User: The target is human glutathione S-transferase P: PPYTVVYFPVRGRCAALRMLLADQGQSWKEEVVTVETWQEGSLKASCLYGQLPKFQDGDLTLYQSNTILRHLGRTLGLYGKDQQEAALVDMVNDGVEDLRCKYISLIYTNYEAGKDDYVKALPGQLKPFETLLSQNQGGKTFIVGDQISFADYNLLDLLLIHEVLAPGCLDAFPLLSAYVGRLSARPKLKAFLASPEYVNLPINGNGKQ

The starting minibinder is: QRKYSFEEMFAIFKRRQLGIDDGDSDVSEEDLADTRARLLELYESYEKRGRHFQPDDFDLFFI

Structure prediction before any mutation:
């Protein structure tokens, strides 16, 4: 399918969906929007919610990173094996989004003053994901069921950015530690994570990580 | 398109994006110094382009 990602030159909220596309062997086009282009205003005015990312799947245009992830989950079979697993995938992804919002708030509005307290609270925020892994085949597969879902890619990105923020934050969580290593070692994902198109982009737009 | 002063925009940003009301003693100016500096950069970048910075433009702060 002809996929296009329209976003700023950062990993940000497109990191997870790019990892999904790469790991699933999909080709896509990157349309990079500079701050200057965005400030001109016409692109912003054309976006349904006045925000990026914008995503195109042929003639279908989508906004909201989690909508894009769910769309790809439906179309590429990354949404659990049945309705019960799909509900759990949604539940996990909503939990990932909750913590991502706290991360974004720290990075952009309270980094220097808030980082120590954030890191102190982090084990409690990560514990539910360790628990979910412990309850699913001993944590040896994926966050839900026995096949990868879009929530795995979003959780993986969440964990990777937190290891940068707080090195060693997964040391107390052996299942999450193994999960990150195992998913990151998947051949196509490993190649993408080493590629210039990933490595050369900052995690966040303000230079903090 | 309304022209806001920077101080008006900072007050709106604090209230809408951070949940901080004017006079909230729990948050010091030192705590907000980086936020203020970044918002000022955005404000001035819009002015350079001949376009008034609006509350709808706050999304760029989080990029």
């Amino acid at each position: 399918p002809p996929y296009t990602v329209v976003y700023f030159p950062v990993r940000g909220r497109c990191a997870a969906l790019r990892m999904l596309l790469a790991d699933q062997g999909q080709s896509w086009k990157e349309e990079v929007v500079t701050v200057e282009t965005w400030q001109e205003g016409s692109l912003k005015a054309s976006c349904l919610y006045g925000q990026l990312p914008k995503f195109q799947d042929g003639d279908l245009t989508l906004y909201q990173s989690n909508t894009i992830l769910r769309h790809l989950g439906r179309t590429l079979g990354l949404y659990g094996k049945d309705q019960q697993e799909a509900a759990l995938v949604d539940m996990v992804n909503d939990g990932v989004e909750d913590l991502r919002c706290k991360y974004i708030s720290l990075i952009y509005t309270n980094y220097e003053a808030g980082k120590d307290d954030y890191v102190k609270a982090l084990p409690g925020q990560l514990k539910p994901f360790e628990t979910l892994l412990s309850q699913n085949q001993g944590g040896k597969t994926f966050i839900v069921g026995d096949q990868i879902s879009f929530a795995d890619y979003n959780l993986l990105d969440l964990l990777l950015i937190h290891e940068v923020l707080a090195p060693g934050c997964l040391d107390a969580f052996p299942l999450l530690s193994a999960y990150v290593g195992r998913l990151s070692a998947r051949p196509k994902l490993k190649a993408f994570l080493a590629s210039p198109e990933y490595v050369n982009l900052p995690i966040n737009g303000n230079g903090k990580q | 398109q309304r022209k806001y002063s920077f101080e008006e925009m900072f007050a709106i940003f604090k209230r809408r994006q951070l949940g901080i009301d004017d006079g909230d003693s729990d948050v010091s100016e030192e705590d907000l110094a980086d936020t203020r500096a970044r918002l000022l950069e955005l404000y001035e970048s819009y002015e350079k382009r001949g376009r008034h910075f609006q509350p709808d433009d706050f999304d760029l702060f989080f990029i």

All structures and binding outcomes here are computer predictions, not measurements.

What do R38H and R51L do? Binder Arg38, in helix 2, rests against target Asn206, and Arg51, in a binder loop, hydrogen-bonds to the backbone of target Gln39.

Advisor: The modelled interaction is about the same, so the starting design remains the running best. His38 only grazes target Tyr108 and Asn206, while Leu51 trades the hydrogen bond for packing on Gln39. Neither arginine seems essential here.

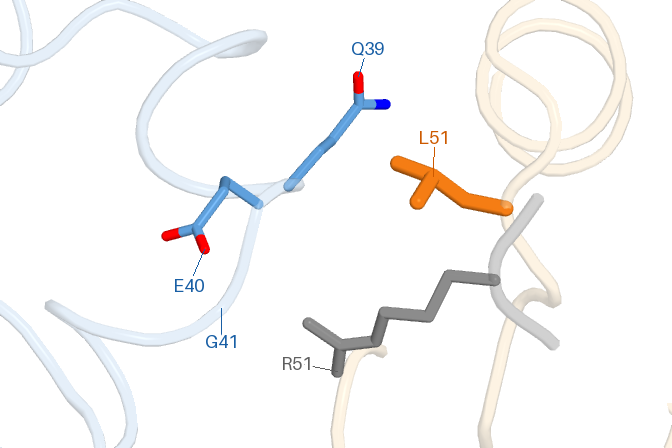
R51L beside target Gln39, Glu40 and Gly41, with the old side chain gray, the new one orange and target residues blue. Throughout, dashed lines are the polar contacts of just the one model drawn; some don't hold up in repeat predictions, and the text doesn't count them.

User: What about D59P and F61P in helix 3? Binder Asp59 forms a salt bridge with target Lys44 and touches Gln51, while Phe61 lies against target Tyr108.

Advisor: The predicted loss is large, and the mutant has no reliable pose. Two prolines probably distort the helix, besides removing a charge and an aromatic ring.

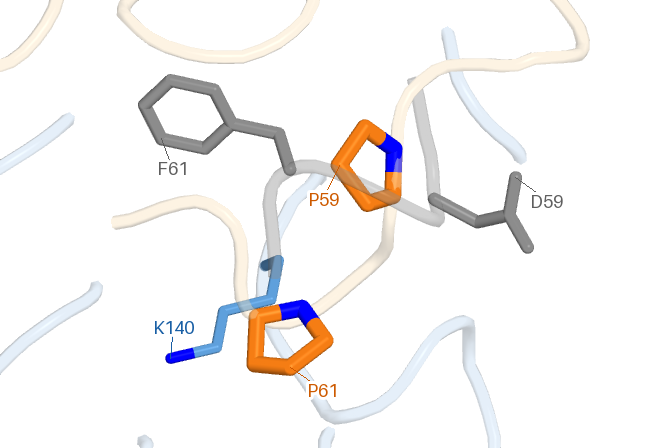
D59P and F61P, with the old binder laid onto the new pose and target Lys140 drawn.

User: And R49L with I63P? Binder Arg49, in helix 2, touches target Glu36 and hydrogen-bonds to Gln39. The binder's terminal Ile63 meets target Phe8, and its backbone bonds to Tyr108 and Gly205.

Advisor: A slight predicted gain makes this the running best. Leu49 packs against target Gln39, while Pro63 sits against target Phe8 and Tyr108 and bonds through its backbone to Tyr7. Nonpolar packing at either site may help.

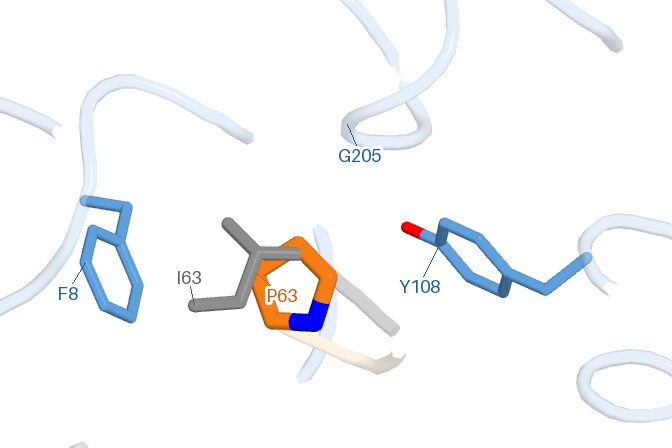
I63P near target Phe8, Tyr108 and Gly205.

User: How do E30A and L49R fare in helix 2? Binder Glu30 grazes target Ala113, and Leu49 leans on target Gln39.

Advisor: The modelled interaction gets weaker. Ala30 still grazes Ala113, and Arg49 adds packing and a hydrogen bond to the backbone of target Glu36, so the contacts don't explain the loss.

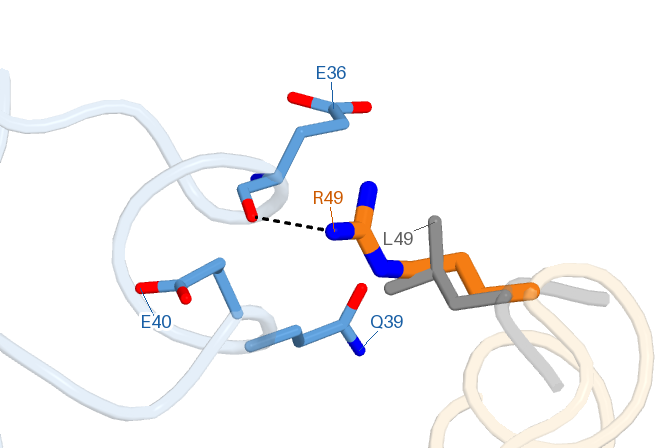
L49R beside target Glu36, Gln39 and Glu40.

User: What of D34N and R38F, also in helix 2? Binder Asp34 pairs with target Lys208 and bonds to the backbones of Tyr111 and Glu112. Binder Arg38 now touches target Tyr108.

Advisor: Predicted binding is far weaker, with no dependable placement. Losing the salt bridge is a plausible cause, though the rigid phenylalanine could also be responsible.

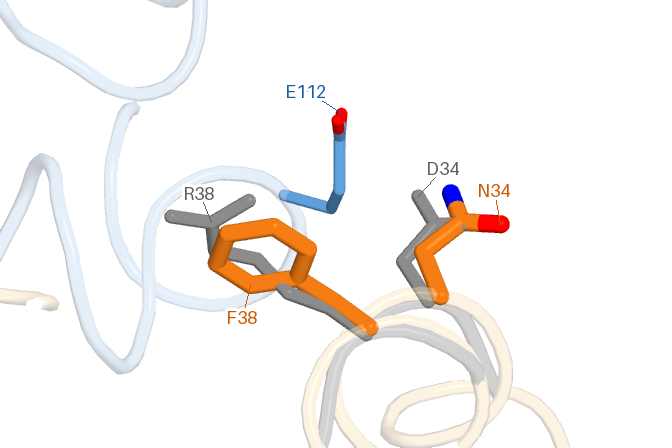
D34N and R38F, with the old binder laid onto the new pose and target Glu112 drawn.

User: Suppose D34F replaces that same aspartate, alongside L60A? Binder Leu60, in helix 3, nestles among target Phe8, Val35, Trp38 and Gln39.

Advisor: This brings a large predicted loss, and the pose is uncertain. Alanine probably underfills that mostly hydrophobic patch, and phenylalanine cannot form a salt bridge. Their effects can't be separated.

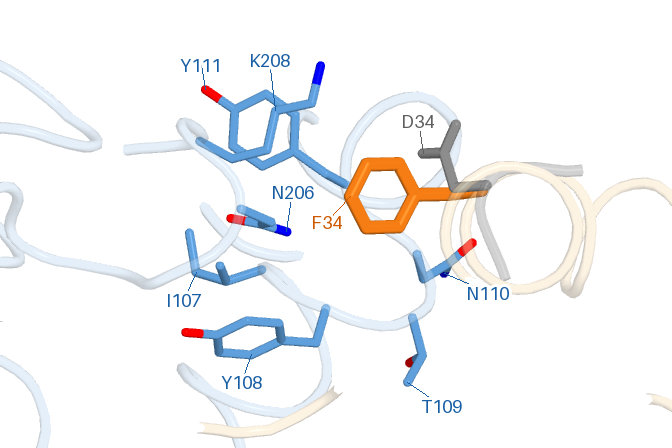
D34F with target Ile107 through Tyr111, Asn206 and Lys208.

User: What happens with M9I and P63I? Binder Met9, in helix 1, has no lasting target contact, and Pro63 meets target Tyr7, Phe8 and Tyr108.

Advisor: The modelled interaction gets stronger, and both substitutions carry forward. Ile9 stays off the interface, Ile63 touches only Phe8, and binder Arg38 now bonds to the backbone of target Tyr108. These contacts offer no clear explanation.

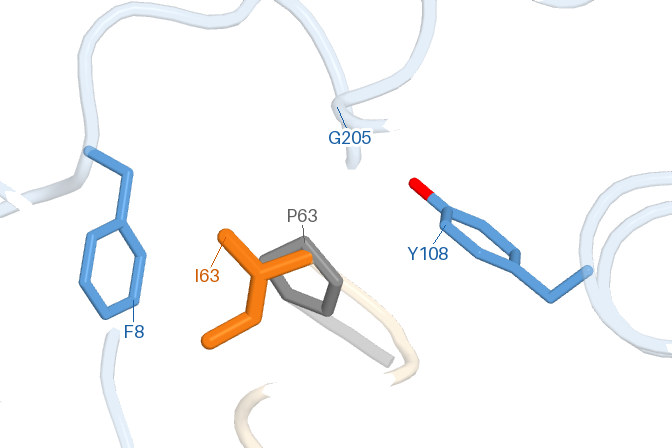
P63I near target Phe8, Tyr108 and Gly205.

User: And D59I with I63K? Binder Asp59 still meets target Lys44 and Gln51, and Ile63 rests on target Phe8.

Advisor: Modelled binding weakens sharply, leaving no trustworthy pose. A greasy side chain at a polar site and a charge at a hydrophobic one may both be mismatches.

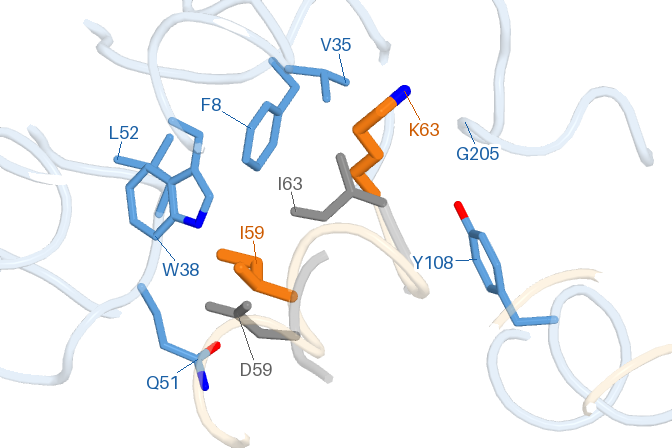
I63K and D59I with target residues including Phe8, Trp38, Gln51 and Tyr108.

User: How about E41K with L49R? Binder Glu41, in helix 2, makes no steady contact, while Leu49 touches target Gln39.

Advisor: The result is a predicted loss, although Arg49 again reaches target Glu36. Both weaker mutants with this arginine carry another substitution, so the cause stays uncertain.

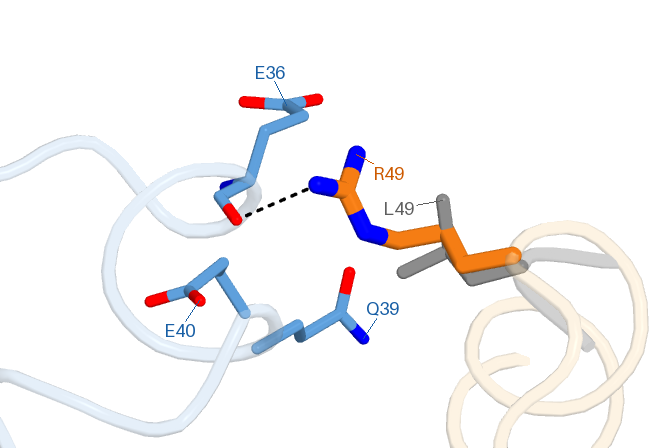
L49R with target Glu36, Gln39 and Glu40.

User: What if L49R comes with E29P, T35V and S45G, all in helix 2? Binder Glu29 is off the interface, Thr35 hydrogen-bonds to the backbone of target Thr109, and Ser45 bonds to target Gln39.

Advisor: Predicted binding holds level, so the running best stands. Val35 packs against Thr109, Gly45 scarcely reaches Gln39, and Arg49 spans target Glu36, Gln39 and Glu40. The backbone of binder Leu42 now bonds to Gln39, perhaps offsetting the lost hydrogen bonds.

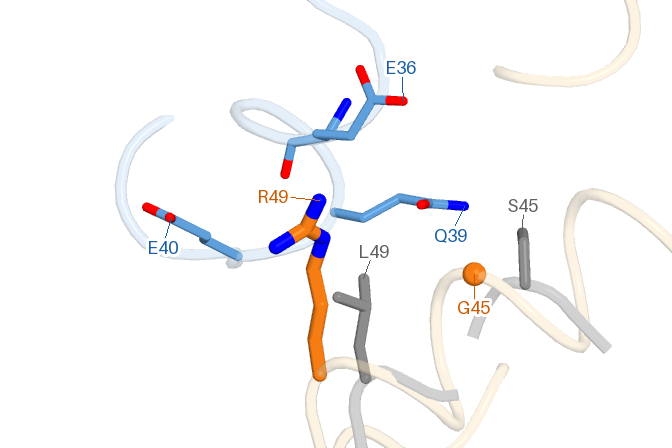
L49R and S45G beside target Glu36, Gln39 and Glu40.

User: And the same T35V, S45G and L49R with D22S? Asp22 lies in a binder loop without steady target contact.

Advisor: The modelled interaction gets slightly stronger, giving a new running best. Binder Val35, Leu42 and Arg49 again meet target Thr109, Gln39 and Glu36, respectively. This mutant differs from the previous one only at positions off the interface, so its edge has no obvious source.

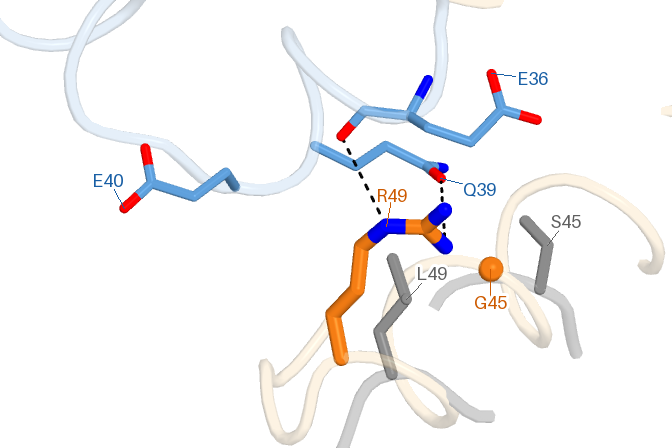
L49R and S45G near target Glu36, Gln39 and Glu40.

User: What do A11S and R38Y do? Binder Ala11, in helix 1, has no regular target partner. Arg38 touches target Asn206 and bonds to the backbone of Gly205.

Advisor: There is little predicted change, and neither is kept. Tyr38 retains the Asn206 packing without the hydrogen bond, suggesting that bond is dispensable and an aromatic ring can fit.

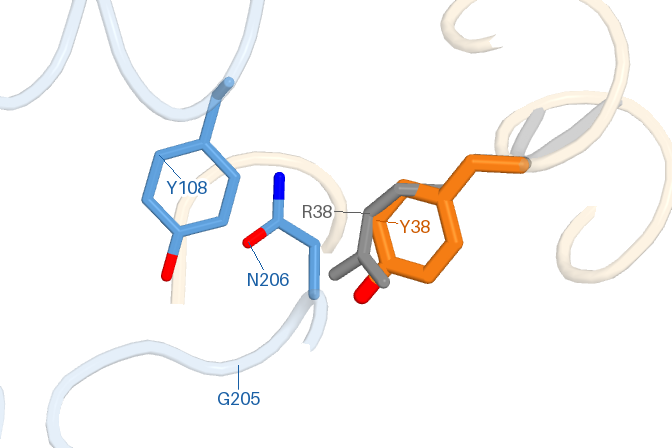
R38Y beside target Tyr108, Gly205 and Asn206.

User: And R49Y with R51Q? Binder Arg49 bonds to the target backbone at Glu36, and Arg51 does so at Gln39 and Glu40.

Advisor: The modelled interaction hardly shifts, leaving the running best in place. Tyr49 lies against Glu36, and Gln51 only brushes Gln39 and Glu40. Those hydrogen bonds may add little, or new contacts near target Asn110 and Glu112 may compensate.

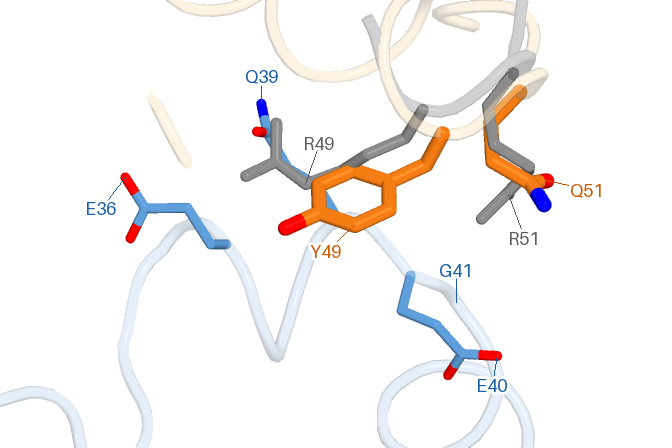
R49Y and R51Q near target Glu36, Gln39, Glu40 and Gly41.

User: What about D24E, in a loop, with E29P? Neither old binder residue consistently touches the target.

Advisor: They give a predicted gain and join the running best. Neither new residue contacts the target steadily, but binder Glu30 now packs against target Glu112, and binder Asp31 against target Asn110. The pair may reshape the loop and the start of helix 2.

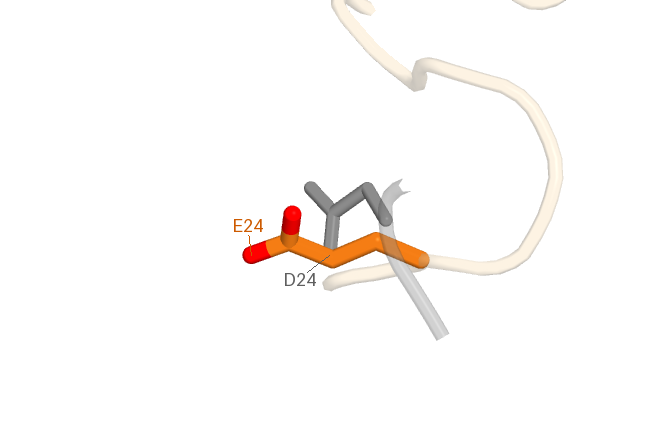
D24E, with no target residue close enough to draw.

User: How do E24D and G45S fare? Binder Glu24 is off the interface, and Gly45 just skims target Gln39.

Advisor: The modelled interaction gets much weaker. Ser45 regains its hydrogen bond to Gln39, but binder Asp31 and Arg38 lose theirs to target Tyr111 and Gly205. Either the shorter loop side chain or serine's added bulk might shift helix 2.

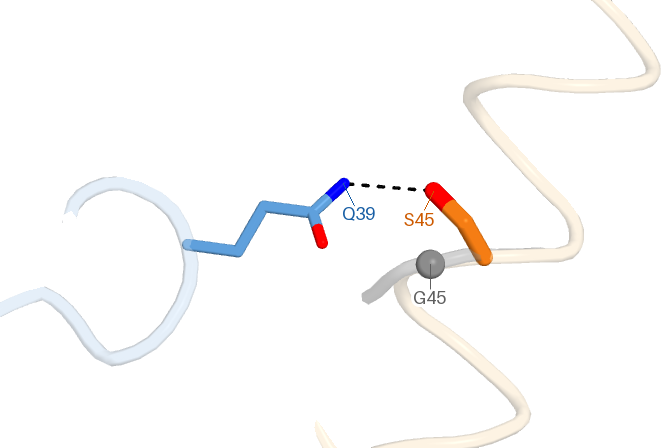
G45S beside target Gln39.

User: What of L18Y, R38D, R51T and I63S? Binder Leu18, in helix 1, touches target Thr109. Arg38 meets target Gly205 and Asn206, Arg51 meets target Gln39 and Glu40, and Ile63 meets target Phe8, Tyr108 and Gly205.

Advisor: Together they produce a predicted loss. Tyr18 adds a bond to the Thr109 backbone, but Asp38 hardly reaches Asn206, Thr51 holds only Gln39, and Ser63 only Phe8. Thinner packing at binder positions 38 and 63 may outweigh the added bond.

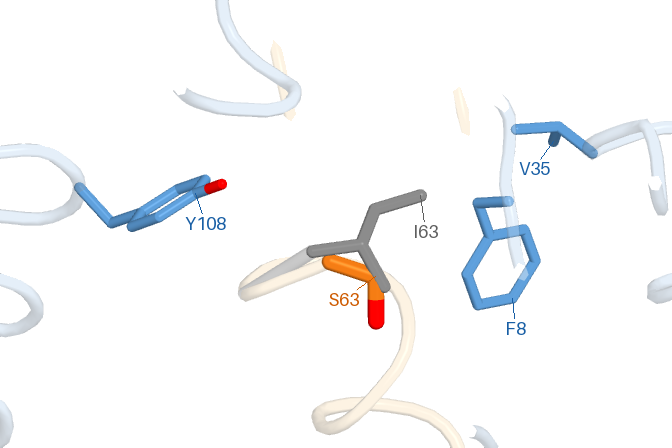
I63S near target Phe8, Val35 and Tyr108.

User: And D31N, L42N, F61M and F62V? In helix 2, binder Asp31 bonds to the backbones of target Tyr111, Glu112 and Ala113, and Leu42's backbone to target Gln39. In helix 3, both phenylalanines touch target Tyr108, with Phe62 also on target Thr109.

Advisor: Predicted binding falls steeply. Asn31 bonds to Glu112 but keeps only the Ala113 backbone bond, while Asn42 still holds Gln39. Met61 barely reaches Tyr108, and Val62 loses Thr109. A carboxylate probably suits those backbone amides better, and rings likely cover Tyr108 more fully, but no substitution is isolated.

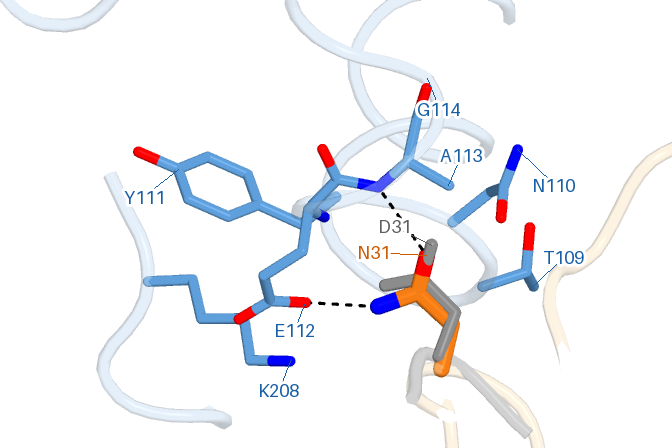
D31N with target Thr109 through Gly114 and Lys208.

User: Which design is best overall?

Advisor: It carries M9I, D22S, D24E, E29P, T35V and S45G, and its confidently modelled interaction is far stronger than the starting design's: QRKYSFEEIFAIFKRRQLGIDSGESDVSPEDLADVRARLLELYEGYEKRGRHFQPDDFDLFFI

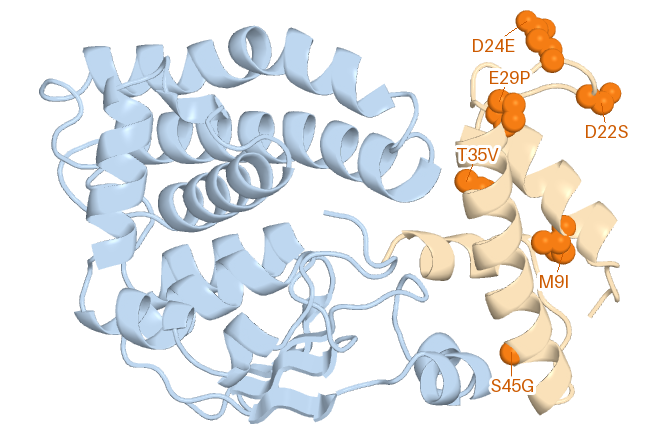
The final complex, with the target pale blue, the binder pale orange and side chains that differ from the start as orange spheres.

User: What does this target want from a binder?

Advisor: The predictions favor a hydrophobic binder tail: Leu60 among target Phe8, Val35 and Trp38, aromatic residues at 61 and 62 against target Tyr108, and a nonpolar residue at 63 on target Phe8. They also favor binder aspartates at 31 for the target's Tyr111 to Ala113 backbone, at 34 for target Lys208, and at 57 and 59 for target Lys44 and Gln51.

Binder positions 38, 49 and 51 tolerate some variety, while Glu24 and Gly45 are favored together despite little direct contact. Because substitutions always come in groups, each preference is an inference. The predictions argue against prolines in helix 3, shrinking its hydrophobic side chains, putting a polar residue at 63, or removing the aspartates at 31, 34 and 59.